# Substitutions in a nanobody modelled against a CopG domain protein

The target was the ribbon-helix-helix protein CopG domain-containing protein from Verrucomicrobiota.

Target sequence: MTEHEQLVQLCVGLGSPQAQAEIMAKQLAKRVDQLAATRGISRVEAMRHLLEVLVKGRMGEGPDGSGAQ

Starting nanobody, numbered sequentially along the chain: QLQLVESGGGLVQPGGSLRLSCEASGFTSSDYNDYWYRQAPGKQRELVAFILPDGFTLYADSVKGRFTISRDNAKNTVYLQMNSLRPEDTAIYYCAKVVRRGGEVDNYWGKGTPVTVSS

Computed backbone of the complex, before any changes:
Amino acid sequence: MTEHEQLVQLCVGLGSPQAQAEIMAKQLAKRVDQLAATRGISRVEAMRHLLEVLVKGRMGEGPDGSGAQ
Amino acid sequence: QLQLVESGGGLVQPGGSLRLSCEASGFTSSDYNDYWYRQAPGKQRELVAFILPDGFTLYADSVKGRFTISRDNAKNTVYLQMNSLRPEDTAIYYCAKVVRRGGEVDNYWGKGTPVTVSS
């Protein structure tokens, strides 16, 4: 629900362990601020853009799974 | 048709360096997310680093400051420079690419390149 929780879930979905995902989420929050400032858009729009770029796909699955098929 | 092939892995002593390459073939655009993952024996695969089309990079905390992801679009190749290697970095390293085509998103994985850091 919170921005931090969404970013942590994003990192977990990308294949990061929970503890590491918490740390990586802080890096992504800084990127959201940078995108908003650089592109002159709201943080909400910057957040949505970052989520769309990174959430799509099955990055948690290995080469023996359903990845590059 | 679409393939990712990793290379550059091997056996190295602690404190050493390796440069992994991920050569892509059959891909025609530079608008990709590129990822490096690793999987140590008996452990789940974990994200090591990624680079977005605009050049933004992100690293796992365990490798930040030691590893550098980069991309050469002219060669269609993504690199992982690994410095100050430690035994804990021993794993099979995989590159992955997320491709967007006409509103669809596809994930591609290489077969992996083994890295062993041992004294």

Every structure and every effect on binding described here came from computation, not experiment.

1. The first mutant had methionine in place of the binder's Leu58, in CDR2, and predicted binding was essentially unchanged. Both side chains lay against the target's Met24, Gln27 and Leu28, suggesting that either hydrophobic residue suited this helical surface. The starting design remained the running best.

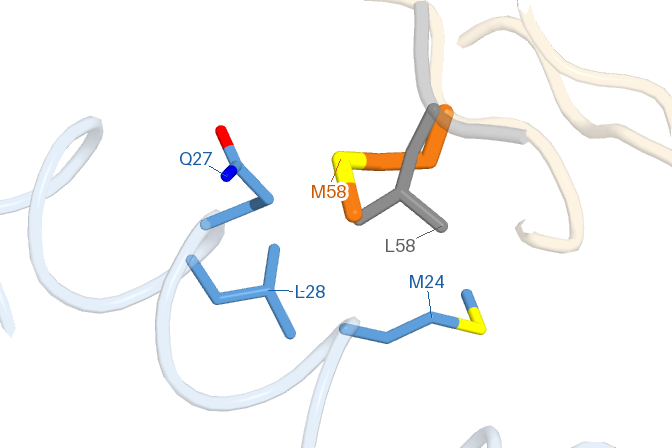
Methionine (orange) in place of the binder's Leu58 (gray), with target residues Met24, Gln27 and Leu28 in blue. In every panel, a dashed line is a polar contact in that particular model; the text counts only contacts that most of the models share.

2. Tyrosine in place of Leu52, in CDR2, was predicted to weaken binding greatly. Leucine had rested on the target's Val53 and Leu54, whereas the mutant could not be placed reliably. The larger, more polar ring may have fitted this hydrophobic patch poorly.

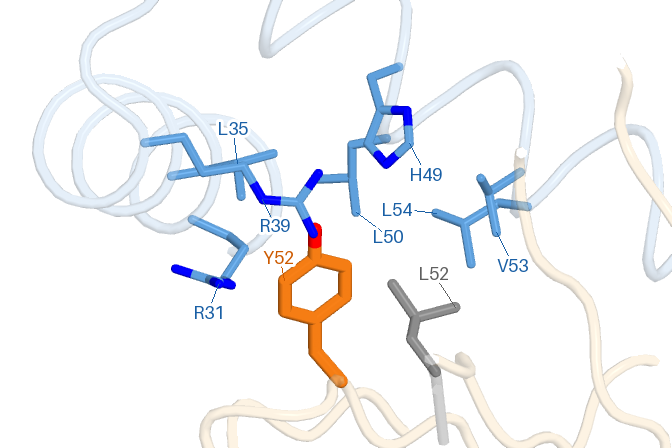
Tyrosine in place of Leu52, near target residues including Leu50, Val53 and Leu54.

3. With valine in place of the binder's Leu58, predicted affinity rose. Valine still touched the target's Met24, Gln27 and Leu28, while the binder's Phe50 gained contact with target Leu14 and Leu28. The shorter side chain perhaps let neighbouring residues settle closer. This mutant became the running best.

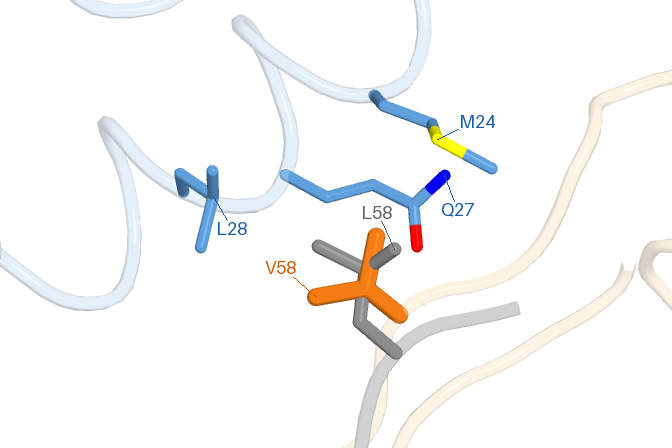
Valine in place of Leu58, with target Met24, Gln27 and Leu28.

4. Threonine in place of Tyr32, in CDR1, was expected to enhance affinity. Neither residue touched the target consistently, so the contacts did not explain the gain. The substitution was carried forward alongside Val58.

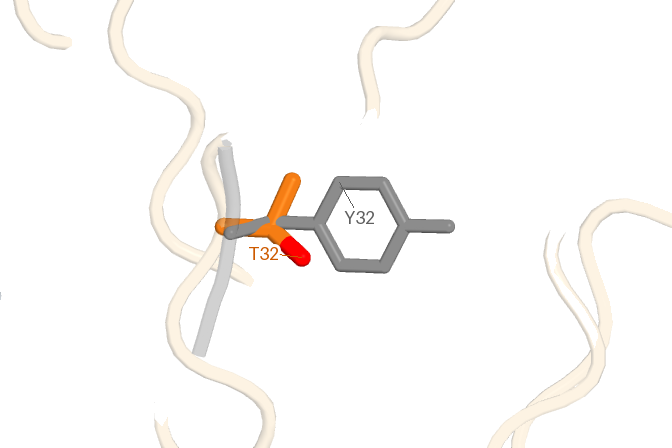
Threonine in place of Tyr32, with no target residue near enough to draw.

5. The mutant with proline in place of Phe56, in CDR2, was expected to be a far weaker binder. Phenylalanine had lain against the target's Gln27 and Arg31, and without it the binding geometry was uncertain. Proline removed a broad aromatic surface and may also have distorted the loop.

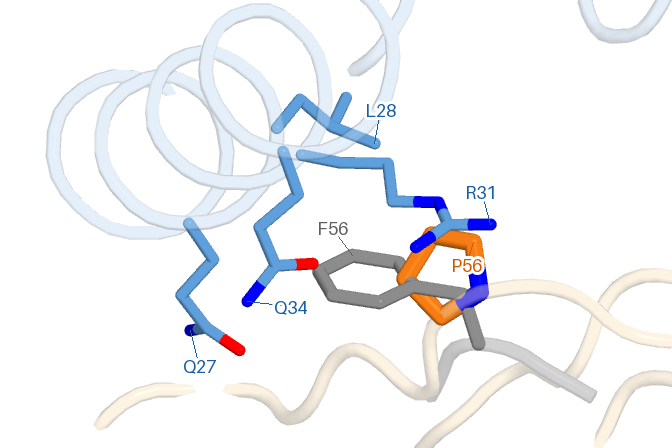
Proline in place of Phe56, overlaid on the earlier pose, with target Gln27, Leu28, Arg31 and Gln34.

6. Glutamine in place of the binder's Val58 made predicted affinity fall sharply. Valine had nestled against the target's Met24, Gln27 and Leu28, but the mutant gave no dependable model of the complex. A longer, polar side chain probably suited this largely nonpolar site badly.

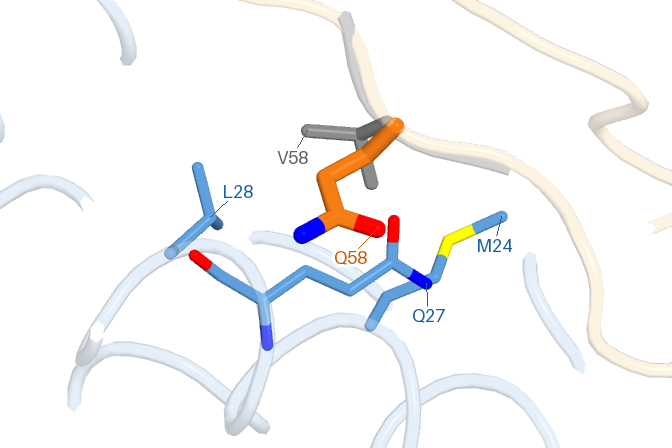
Glutamine in place of Val58, overlaid on the earlier pose, with target Met24, Gln27 and Leu28.

7. Isoleucine in place of the binder's Leu52 left predicted binding about the same. Leucine had only grazed the target's Leu50, Val53 and Leu54, and isoleucine rested on Val53. An aliphatic residue of equal size seemed acceptable, but the running best kept leucine.

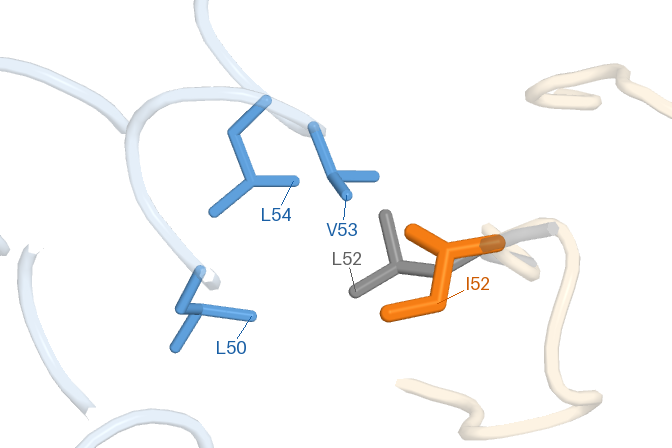
Isoleucine in place of Leu52, with target Leu50, Val53 and Leu54.

8. Glutamine in place of Asn33, in CDR1, was predicted to strengthen binding. It preserved the hydrogen bond to the backbone of target Val53 and also packed against that residue, plausibly owing to its extra methylene group. The binder's Arg100 and Asn107 gained hydrogen bonds to the target backbone, although its Tyr35 lost one. Gln33 joined the running best.

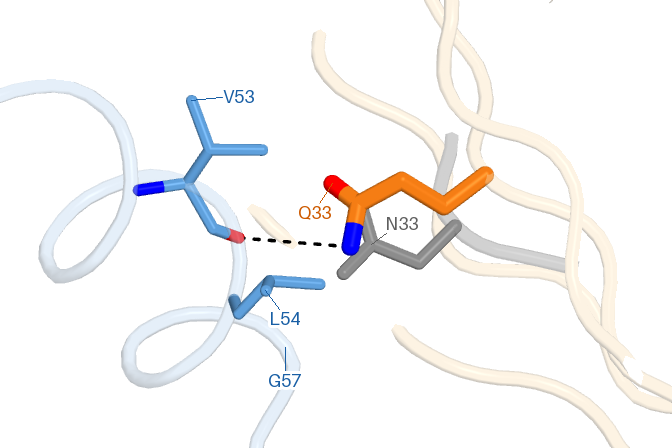
Glutamine in place of Asn33, with target Val53, Leu54 and Gly57.

9. With leucine in place of Tyr59, in CDR2, predicted binding was weaker. Both residues hydrogen-bonded to the target's Gln27 through their own backbone, so the contacts left the loss unexplained.

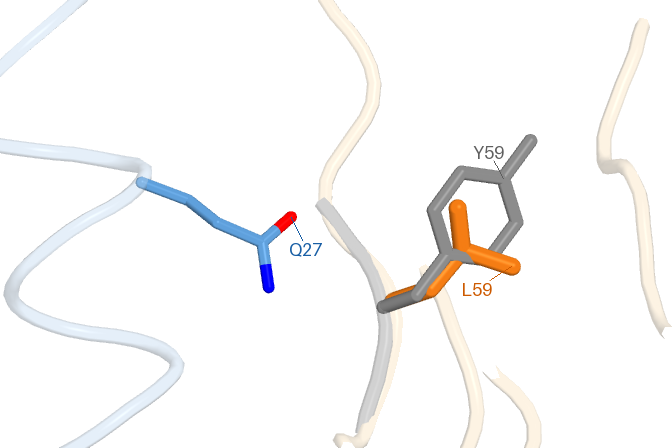
Leucine in place of Tyr59, with target Gln27.

10. Phenylalanine in place of Arg100, in CDR3, was expected to reduce affinity. Arginine had packed against the target's Val53 and hydrogen-bonded to its backbone, whereas phenylalanine merely brushed it. The ring's lack of a hydrogen-bond donor was a likely cause.

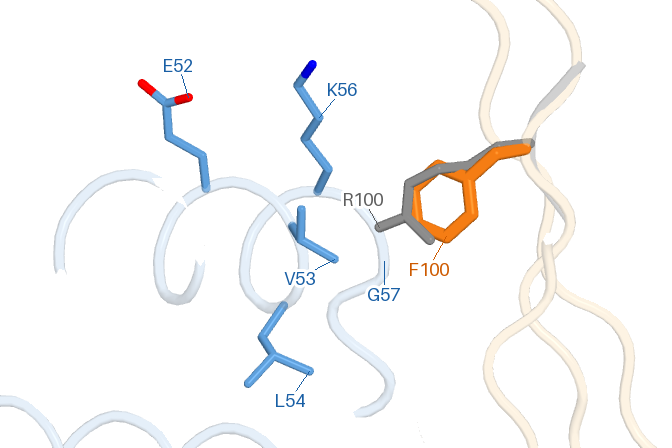
Phenylalanine in place of Arg100, near target residues including Glu52, Val53 and Leu54.

11. With serine in place of Val98, in CDR3, predicted affinity rose. Valine had touched the target's Gly57 and Met59, while serine lay against target Val55. The binder's Gln33 also moved its hydrogen bond and packing from target Val53 to Val55, suggesting that the smaller residue let this stretch of the target sit differently. The mutant became the running best.

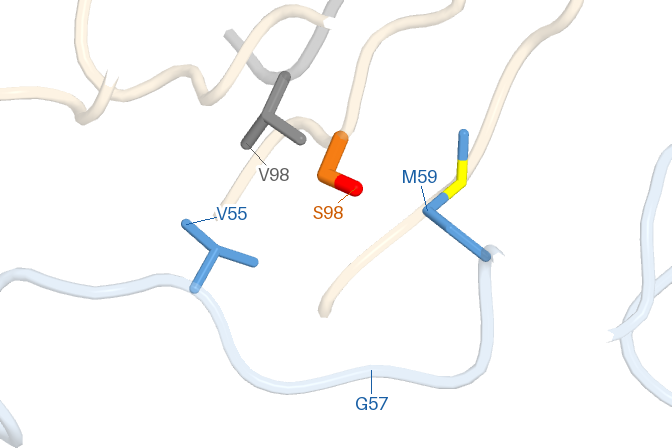
Serine in place of Val98, with target Val55, Gly57 and Met59.

12. Valine in place of Lys97, in CDR3, made no appreciable difference to predicted affinity. Each only skimmed the target's Met59, so the position appeared peripheral. Lysine was retained.

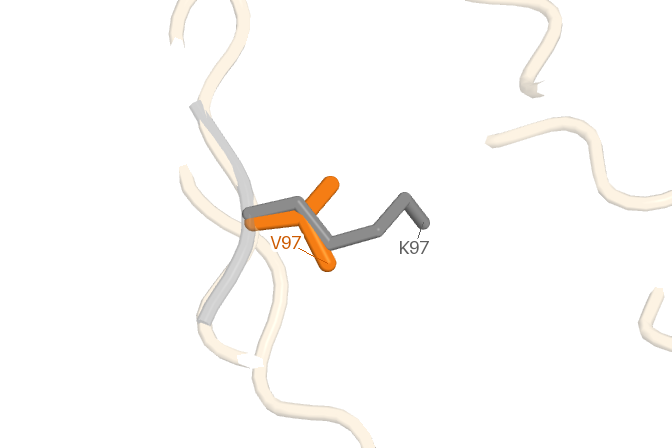
Valine in place of Lys97, with no target residue near enough to draw.

13. The mutant with tyrosine in place of the binder's Phe56 was expected to bind about as well as the running best. Tyrosine kept the packing against target Gln27, Leu28 and Arg31 and added a hydrogen bond to the Gln27 backbone. The shared aromatic ring apparently mattered more than the hydroxyl, and phenylalanine stayed.

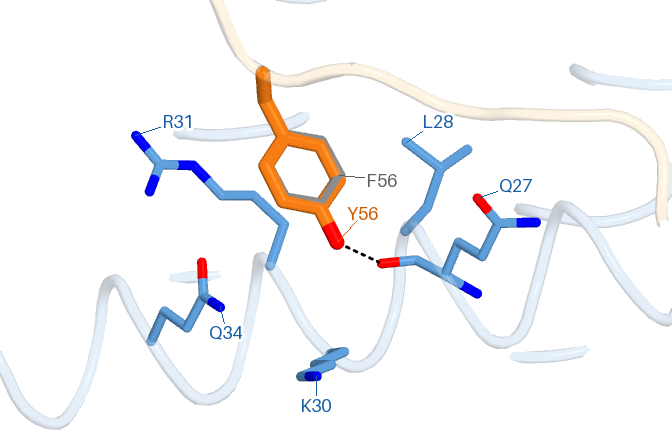
Tyrosine in place of Phe56, near target residues including Gln27, Leu28 and Arg31.

14. Glutamate in place of Val105, in CDR3, was predicted to weaken binding. Both side chains contacted the target's Val55, but holding a carboxylate against a hydrophobic residue probably carried a desolvation cost.

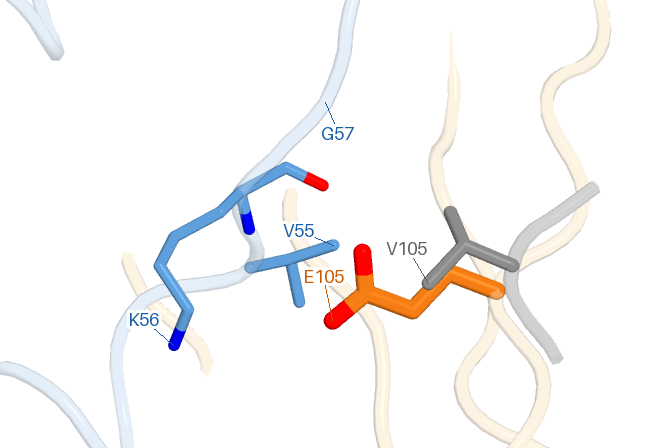
Glutamate in place of Val105, with target Val55, Lys56 and Gly57.

15. With tryptophan in place of the binder's Arg100, predicted affinity fell steeply. Arginine had hydrogen-bonded to the backbone of target Glu52, Val53 and Leu54, while tryptophan made no lasting contact. As with phenylalanine, an aromatic ring seemed unable to replace the guanidinium group.

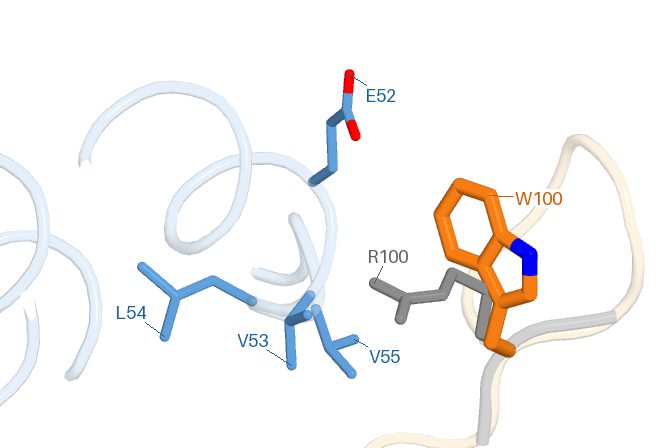
Tryptophan in place of Arg100, with target Glu52, Val53, Leu54 and Val55.

16. Asparagine in place of the binder's Gln33, restoring the starting residue, was expected to reduce affinity greatly. Glutamine had packed against target Val55 and bonded to its backbone, whereas asparagine bonded to the backbone of target Val53. The shorter amide may have been unable to support the arrangement that arose with the binder's Ser98.

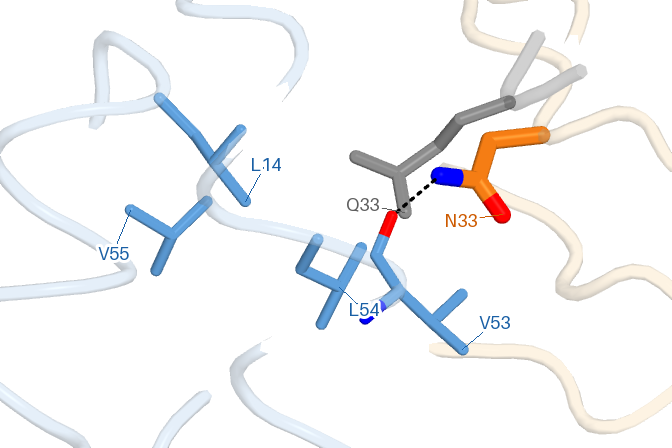
Asparagine in place of Gln33, with target Leu14, Val53, Leu54 and Val55.

17. With asparagine in place of the binder's Val58, predicted binding was much weaker. Valine had contacted the target's Met24, Gln27 and Leu28, but the mutant's position on the target was uncertain. Since both amides fared badly here while methionine and leucine were tolerated, polarity was a likelier cause than length.

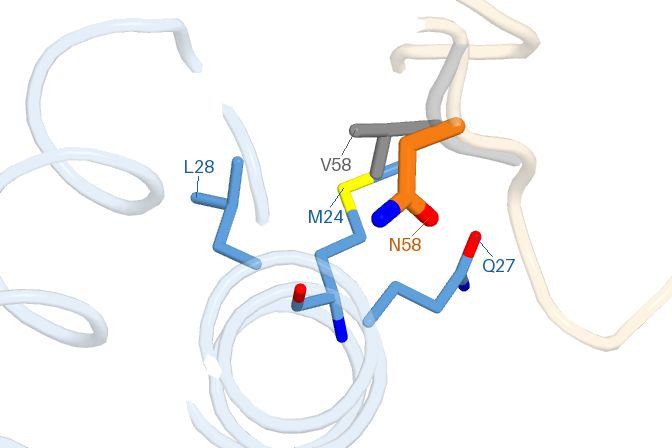
Asparagine in place of Val58, overlaid on the earlier pose, with target Met24, Gln27 and Leu28.

18. Lysine in place of the binder's Phe56 was predicted to weaken binding severely. The ring had covered the target's Gln27, Leu28 and Arg31, and no trustworthy arrangement emerged for the mutant. Lysine lacked that flat surface, and its charge may have been repelled by Arg31.

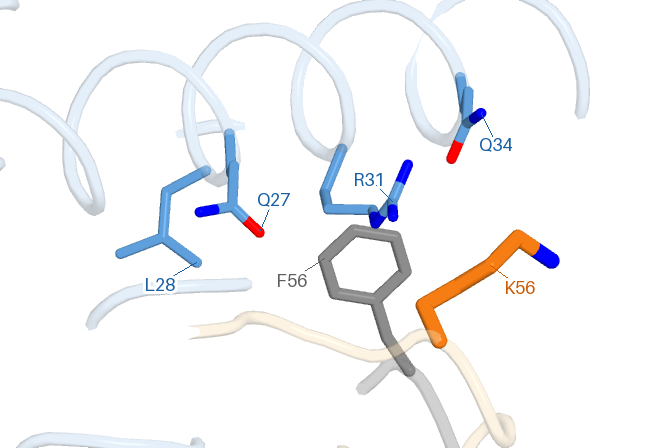
Lysine in place of Phe56, with target Gln27, Leu28, Arg31 and Gln34.

19. The mutant with phenylalanine in place of the binder's Gln33 was expected to be a much weaker binder. The ring lay against target Val53 and Leu54, giving up glutamine's hydrogen bond and packing at target Val55. As with asparagine, losing that interaction probably outweighed the new contacts.

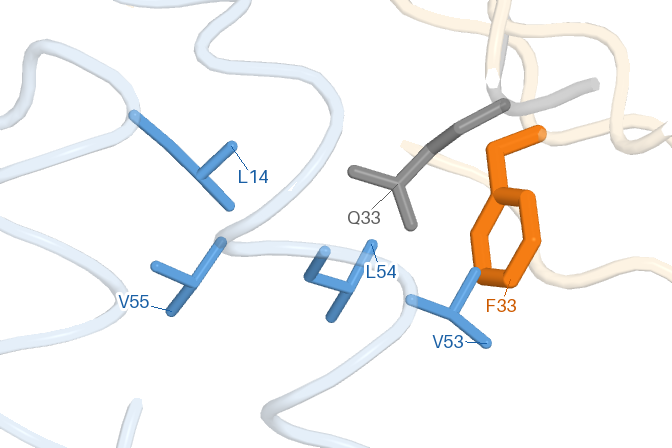
Phenylalanine in place of Gln33, with target Leu14, Val53, Leu54 and Val55.

The best design overall was mutant 11, which carried Thr32, Gln33, Val58 and Ser98. Its predicted binding was far stronger than that of the starting nanobody, and its interface was modelled with confidence.

Final sequence: QLQLVESGGGLVQPGGSLRLSCEASGFTSSDTQDYWYRQAPGKQRELVAFILPDGFTVYADSVKGRFTISRDNAKNTVYLQMNSLRPEDTAIYYCAKSVRRGGEVDNYWGKGTPVTVSS

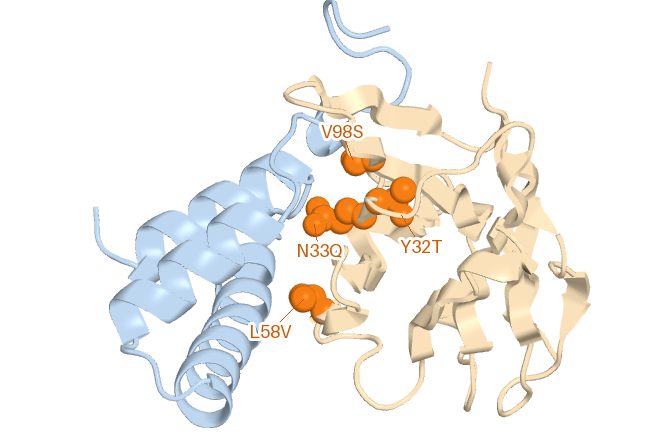
The final complex, with the target pale blue, the binder pale orange and the side chains that differ from the start as orange spheres.

Against the target helix bearing Met24, Gln27, Leu28 and Arg31, the predictions favored nonpolar packing from CDR2: a compact hydrophobic residue at binder position 58, preferably valine, and phenylalanine or tyrosine at 56. Leucine or isoleucine suited binder position 52. Along the target's Glu52 to Val55, they favored side chains able to reach and hydrogen-bond to the backbone, namely glutamine at binder position 33 and arginine at 100, with a small serine at 98 and a nonpolar valine at 105.

Threonine at binder position 32 and tyrosine at 59 were also preferred, for reasons the contacts did not reveal. The final model further included a salt bridge from binder Asp54 to target Arg31, and packing of binder Tyr35, Tyr37 and Trp109 against target Met59, although these positions were never varied.

In the binder, the predictions argued against polar amides at 58, proline or lysine at 56, tyrosine at 52, asparagine or phenylalanine at 33, aromatic rings at 100, leucine at 59 and glutamate at 105.